Mutating a nanobody against a helix-turn-helix transcriptional regulator

The target is a helix-turn-helix transcriptional regulator from Bacillales: MDNKKPFYKLKGYLAENGIKQRDLAKQIGMSEVSLSQKINRAGSTFTIDEVKKICEVLGISADDFFLTQSFQKWEKKVV

The starting nanobody, numbered sequentially along its chain: QVQLVESGGGLVQAGGSLRLSCAASGFTVDDRDMAWFRRAPGKEREFVAAIVAGTPRAFYTDSVKGRFTISRDHAKNTVSLQMNSLRPEDTAVYYCATSELFSDDIYWGQGTRVTVSA

A model of the two together, with the target as the first chain:
């Protein structure tokens, strides 16, 4: 069925900057398991508040790291 | 519980303008993606515009770019679609829709009819 791609740009950013998911999770008040599941889109999804907090903590653009996938959602809807 | 109520539809001459409104209840319009779709006679419902949760970022289908503007009114908890330079091919029932950020589940309003006469 629908294959949801992980937030690869975020994963790459964390790896490139040596940021452990465990440490990011602590900074944003989330368990490491929950963060991993949301980054990999293996169940629950990020809320807008979580997206904003991640972007604030990391100093990154929500447009560049998250919104492309949201845009693709709406373009693909056939009703 | 989520509810969406569209208003503002009607009959307008080609070249005219119309503003649709969608009153939301059960959630705050900033916390979810909000969208407009339309269904023309004999066609499937098609995407028109969306505005992404927590951002001013809006997306439009190509045929309405530059003519339609989606916006939120946080005080009234509504989403609007300003439609300018209307054409007969814009004639459709327009539906307000919402989805949680990154969710595939869409909730639909009942629709408001827009007729654009030549």
């Amino acid at each position: 069925m629908d294959n949801k791609k992980p937030f690869y740009k975020l994963k790459g950013y964390l790896a490139e900057n040596g940021i452990k998911q465990r440490d990011l999770a602590k900074q944003i008040g989330m368990s490491e398991v929950s963060l991993s599941q949301k980054i990999n889109r293996a169940g629950s999804t990020f809320t807008i508040d979580e997206v904003k907090k991640i972007c604030e903590v990391l100093g990154i653009s929500a447009d560049d790291f998250f919104l492309t996938q949201s845009f693709q959602k709406w373009e693909k809807k056939v009703v | 519980q989520v509810q969406l109520v569209e208003s503002g539809g009607g009959l307008v001459q080609a070249g005219g303008s119309l503003r649709l409104s969608c009153a939301a209840s059960g959630f705050t319009v900033d916390d979810r993606d909000m969208a407009w779709f339309r269904r023309a006679p004999g066609k499937e419902r098609e995407f028109v515009a969306a505005i992404v949760a927590g951002t001013p970022r809006a997306f439009y289908t190509d045929s309405v770019k530059g003519r339609f503007t989606i916006s939120r009114d946080h005080a009234k908890n509504t989403v609007s679609l300003q439609m300018n330079s209307l054409r007969p091919e814009d004639t459709a029932v327009y539906y307000c829709a919402t989805s949680e950020l990154f969710s595939d589940d869409i909730y639909w309003g009942q629709g408001t009819r827009v007729t654009v006469s030549a």

Every structure here, and every judgement that binding rises, falls or holds, is computed rather than measured.

How would you characterise the effect of the binder mutations G54Y and D104Q on binding?

Prediction: Unfavourable; binding suffers. In the starting design, our parent, Gly54 of the CDR2 loop only grazes target Ile48 and Lys52, while Asp104 of CDR3 lies near target Lys4, Lys73 and Lys77. The variant has no reliable modelled pose. Losing a flexible glycine or a negative charge beside lysines could each be responsible.

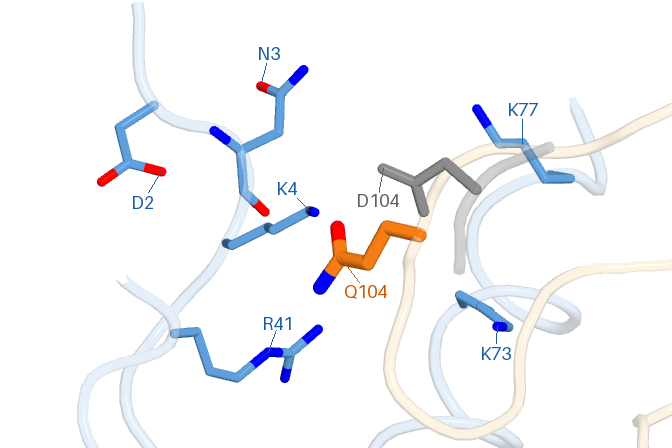
D104Q beside target Lys4, Lys73 and Lys77, with the old side chain gray, the new one orange and target residues blue. Each close-up shows one of several predicted models, with close polar atoms joined by dashes; only those that persist from model to model count as bonds in the text.

What happens to binding when the binder carries A35V, A50L and I106P?

Prediction: It probably deteriorates. Binder Ala35, Ala50 and Ile106 all rest against target Trp74, and Ile106 also meets target Lys77. The variant cannot be placed with confidence. Larger side chains may crowd the tryptophan, and proline may distort CDR3. We keep the parent.

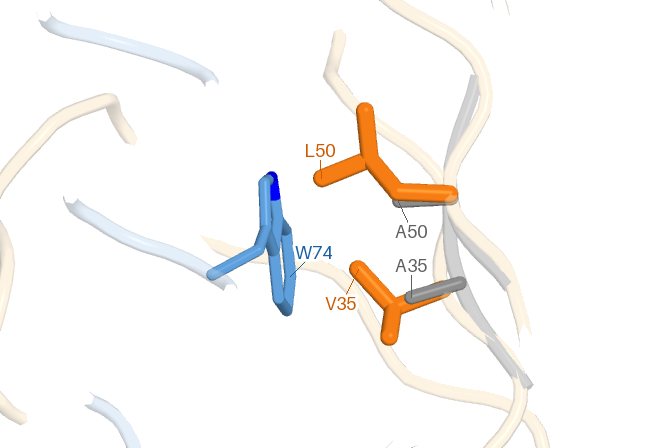
A50L and A35V overlaid on the parent's pose, with target Trp74.

True or false: compared with the parent, D33L, G54E and D104E change binding very little.

Prediction: False; binding deteriorates, and the parent stays. Binder Asp33 in CDR1 forms a salt bridge with target Lys73 and hydrogen bonds with target Ser70 and Trp74, none of which a leucine side chain can supply. That is a plausible cause, but no dependable pose emerges, and the mutations at the lightly engaged positions 54 and 104 may contribute.

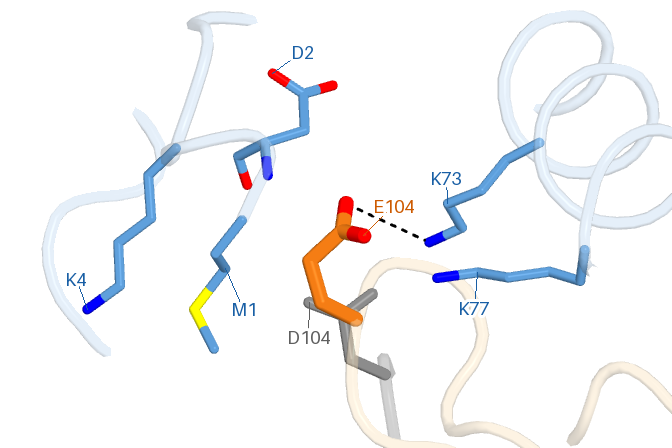
D104E with target Lys4, Lys73 and Lys77.

Is the variant with A35M and A53L expected to strengthen or weaken binding?

Prediction: To weaken it, so neither mutation is kept. Binder Ala35 lies against target Trp74, whereas binder Ala53 just brushes target Ile48. Methionine may be too long for the space beside the tryptophan, though with paired mutations and an uncertain structure we cannot assign the blame.

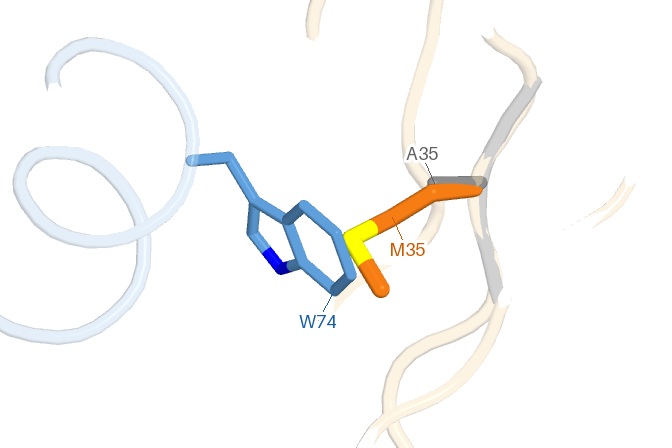
A35M overlaid on the parent's pose, with target Trp74.

Would the nanobody bind better or worse after A53F and D104K?

Prediction: Worse, apparently, and the parent stands. Binder Ala53 and Asp104 make only glancing contacts, and their replacements cannot be located reliably. Phenylalanine adds bulk near target Ile48, while the new lysine could be repelled by target Lys4, Lys73 and Lys77.

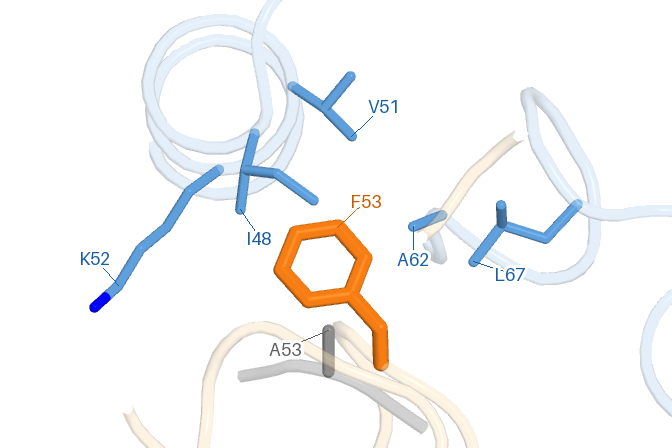
A53F with target Ile48, Val51, Lys52, Ala62 and Leu67.

Does F102M weaken binding?

Prediction: Yes, it does. Binder Phe102 in CDR3 nestles among target Phe7, Thr45, Phe46, Val51 and Phe66, and its backbone hydrogen-bonds to target Arg41. With methionine, no convincing complex forms in the model. This aromatic pocket seems to need more than hydrophobicity, perhaps the shape of a flat, rigid ring. Phenylalanine stays.

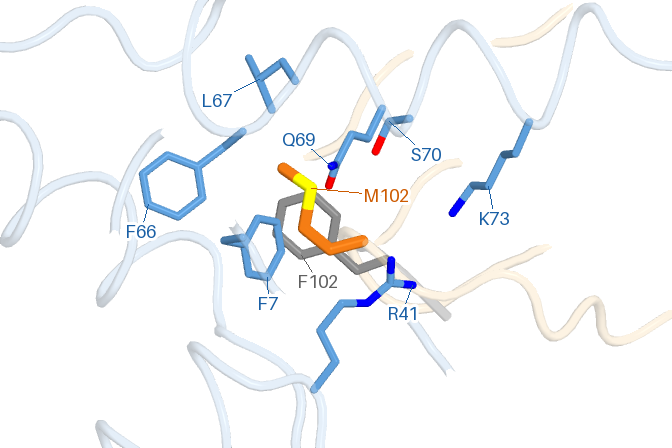
F102M with target Phe7, Arg41, Phe66 and Ser70.

How would you characterise the effect of D30K and S99G?

Prediction: Neutral; binding is essentially unaltered, and the parent is retained. Binder Ser99 hydrogen-bonds to target Lys73 and leans on target Trp74; glycine gives up the bond and scarcely reaches the ring. Binder Asp30 skims target Lys52, while Lys30 finds no lasting partner. Binder Thr55 gains contact with target Ile48, which may offset the losses.

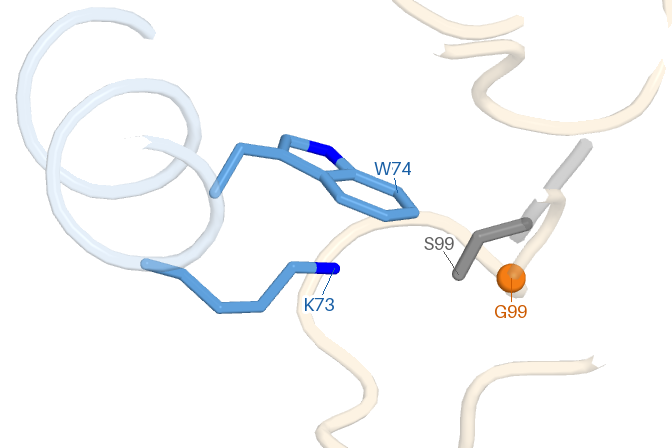
S99G with target Lys73 and Trp74.

What happens to binding when the binder carries S99V?

Prediction: It probably deteriorates, so serine remains. Valine cannot make serine's hydrogen bond to target Lys73, but neither can glycine, which is tolerated alongside D30K. The likelier problem is branched bulk against target Trp74, although there is no trustworthy pose to confirm it.

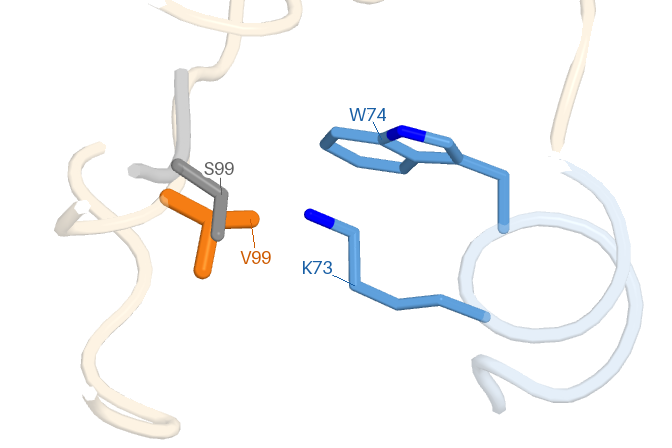
S99V overlaid on the parent's pose, with target Lys73 and Trp74.

True or false: compared with the parent, T98W changes binding very little.

Prediction: False; binding improves, and this variant becomes the parent. Binder position 98 in CDR3 hardly touches target Trp74 as either threonine or tryptophan, so direct contact does not explain the gain. Elsewhere, binder Glu44, Phe47 and Thr55 now meet target Val79, Phe71 and Ile48 respectively, while binder Asp33 loses its hydrogen bond to target Trp74. The new ring may act indirectly, by adjusting how the loops sit.

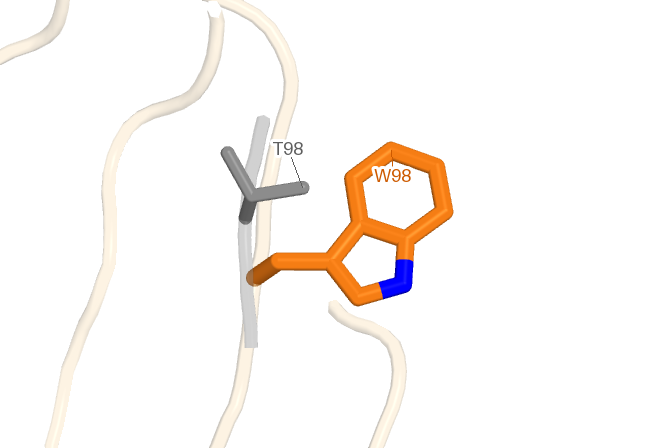
T98W, with no target residue close enough to be drawn.

Is the variant with R57K, F102L and S103L expected to strengthen or weaken binding?

Prediction: To weaken it greatly, so it is set aside. In the parent, binder Arg57 forms a salt bridge with target Asp63, binder Phe102 fills the aromatic pocket, and the backbone of binder Ser103 bonds to target Lys73. The variant has no credible pose. Lysine keeps the charge but lacks arginine's broad guanidinium group, and Leu102 lacks the ring; any of the three mutations could matter.

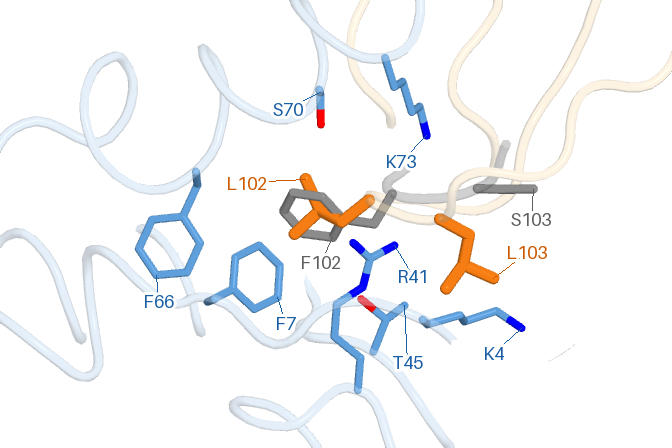
F102L and S103L with target Phe7, Arg41, Phe66 and Lys73.

Would the nanobody bind better or worse after R57N?

Prediction: Far worse, apparently. Binder Arg57 in CDR2 both lies against target Asp63 and pairs with its charge. Asparagine is short and neutral, and the modelled complex becomes unreliable. As the only mutation here, it suggests that arginine's reach, charge or both help anchor the binder. Arginine stays.

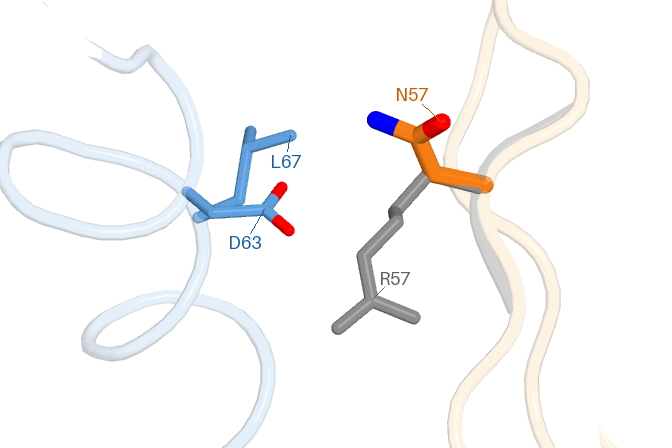
R57N overlaid on the parent's pose, with target Asp63 and Leu67.

Do A50F, F59I and A97Y together weaken binding?

Prediction: Yes, severely, and none is carried forward. Binder Ala50 sits against target Trp74, with binder Ala97 just within its reach, while binder Phe59 covers target Leu67 and Phe71. The new side chains cannot be placed with certainty, but swapping both alanines for aromatic rings may overfill the space the tryptophan needs.

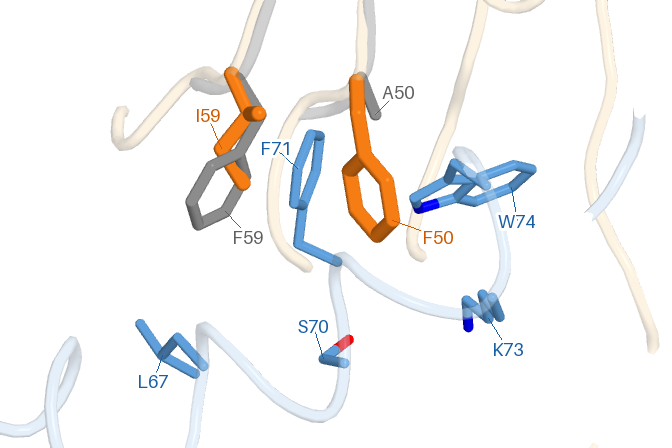
F59I and A50F overlaid on the parent's pose, with target Leu67, Phe71 and Trp74.

How would you characterise the effect of T55W?

Prediction: Unfavourable; binding suffers, so threonine is kept. Binder Thr55 in CDR2 touches target Ile48. Tryptophan keeps that contact and spreads onto target Val51, Lys52, Ala62 and Leu67, and binder Ser99 gains packing against target Lys73. These contacts do not explain the loss, a reminder that covering more surface need not make a better design.

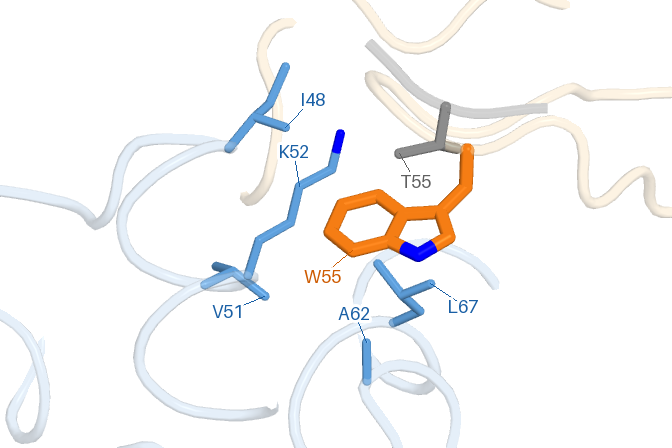
T55W with target Ile48, Val51, Lys52, Ala62 and Leu67.

What happens to binding when the binder carries R32W, D33E and F59V?

Prediction: It probably improves, and all three pass into the new parent. Binder Glu33 keeps aspartate's links to target Ser70 and Lys73 and adds a hydrogen bond to target Trp74, perhaps through its extra reach. Binder position 32 has no stable contact before or after, and Val59 holds target Phe71 but releases Leu67.

Nearby, binder Asp31 now packs against target Ile48 and bonds to its backbone, and binder Val52 reaches target Phe71. In exchange, binder Glu44 and Phe47 lose target Val79 and Phe71 respectively, and binder Glu100 loses its backbone bond to target Lys73. This variant alone cannot tell us which mutation helps.

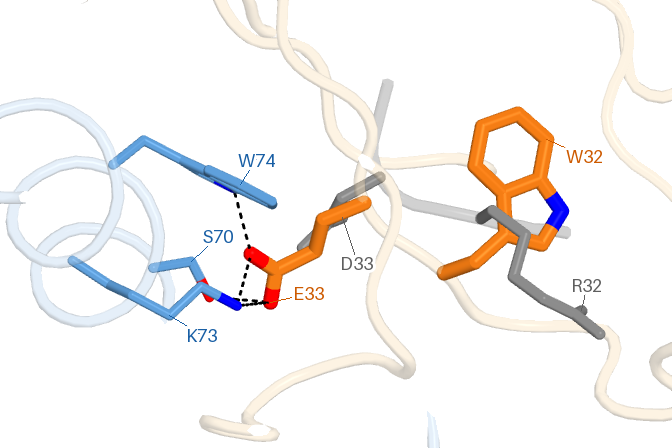
D33E and R32W with target Ser70, Lys73 and Trp74.

True or false: compared with the parent, D31N, A35P and F102Y change binding very little.

Prediction: False; binding deteriorates sharply, and the parent holds. Binder Asp31 contacts target Thr47 and Ile48, binder Ala35 adjoins target Trp74, and binder Phe102 occupies the aromatic pocket. Without a dependable pose we can only infer causes: proline may disrupt its strand, and tyrosine may push a hydroxyl into nonpolar surroundings.

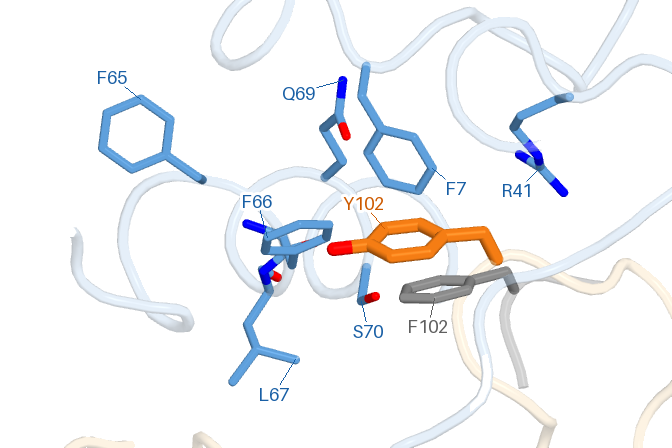
F102Y with target Phe7, Arg41, Phe65 and Phe66.

Is the variant with D31N and E100R expected to strengthen or weaken binding?

Prediction: To strengthen it, making this the parent. Binder Asn31 keeps aspartate's contact with target Thr47 and its bond to the backbone of target Ile48, though it no longer packs against that residue. Binder Glu100 grazes target Lys73, whereas Arg100 has no steady partner. The contacts leave the gain unexplained, but D31N now looks an unlikely cause of the previous variant's decline.

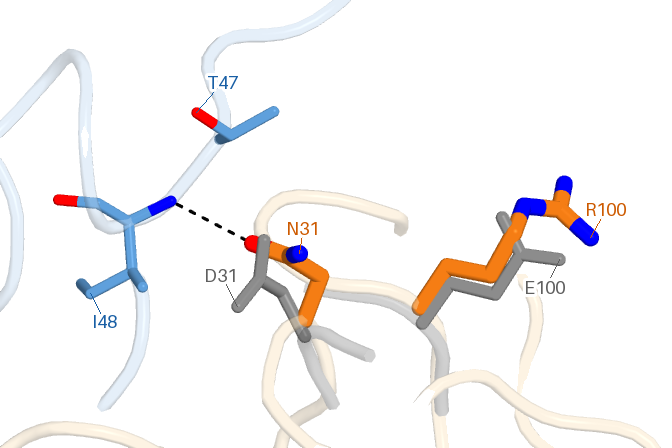
D31N and E100R with target Thr47 and Ile48.

Would the nanobody bind better or worse after E33D?

Prediction: Much worse, apparently, so glutamate stays. Binder Asp33 makes the same kinds of contact with target Ser70, Lys73 and Trp74 as Glu33 does. However, binder Ala50 loses target Phe71, and binder Thr55 loses target Ile48 and Leu67. This reversal isolates the value of glutamate in the current parent. Perhaps the shorter acid holds its partners only by shifting the binder at CDR2's expense.

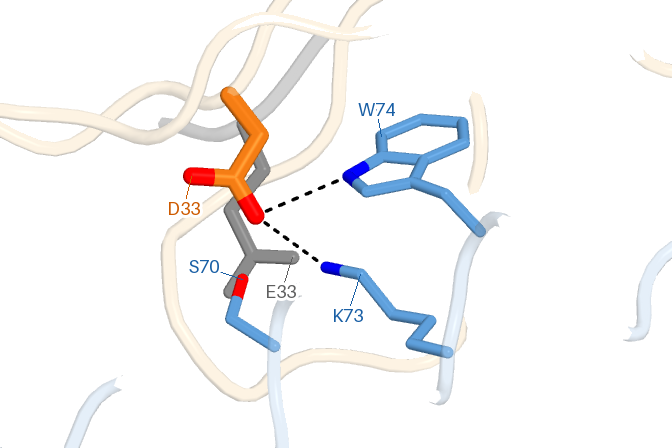
E33D with target Ser70, Lys73 and Trp74.

The best design overall carries D31N, R32W, D33E, F59V, T98W and E100R: QVQLVESGGGLVQAGGSLRLSCAASGFTVDNWEMAWFRRAPGKEREFVAAIVAGTPRAVYTDSVKGRFTISRDHAKNTVSLQMNSLRPEDTAVYYCAWSRLFSDDIYWGQGTRVTVSA

It is predicted to bind far better than the starting design, with moderate confidence in the modelled interface.

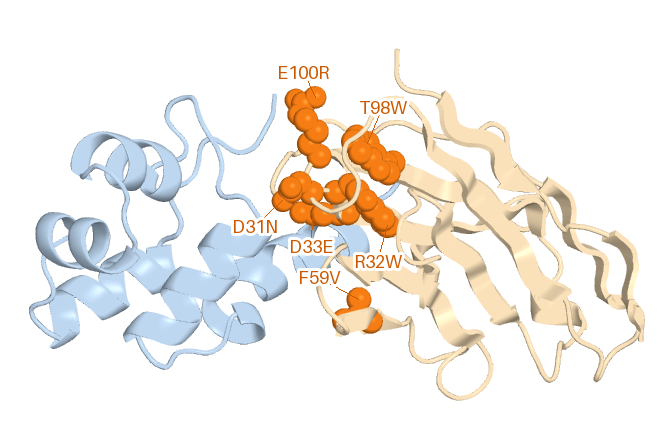
The whole final complex, with the target pale blue, the binder pale orange and side chains that differ from the start as orange spheres.

So what does this target want from a binder? The predictions favour glutamate at binder position 33 to engage target Ser70, Lys73 and Trp74, arginine at 57 to pair with target Asp63, and phenylalanine at 102 for the pocket of target Phe7, Phe46, Val51 and Phe66. Around target Trp74 they favour small binder residues, namely Ala35, Ala50, Ala97 and Ser99, bordered by Phe37, Phe47 and Ile106. Of the small residues, only Ser99 is tested on its own.

Side chains of modest size, at binder Asn31, Val52, Thr55 and Val59, cover target Thr47, Ile48, Leu67 and Phe71, and binder Trp98 appears to help indirectly. The predictions argue against crowding target Trp74, shortening binder Glu33 or Arg57, replacing binder Phe102, or putting a bulky ring at binder position 55.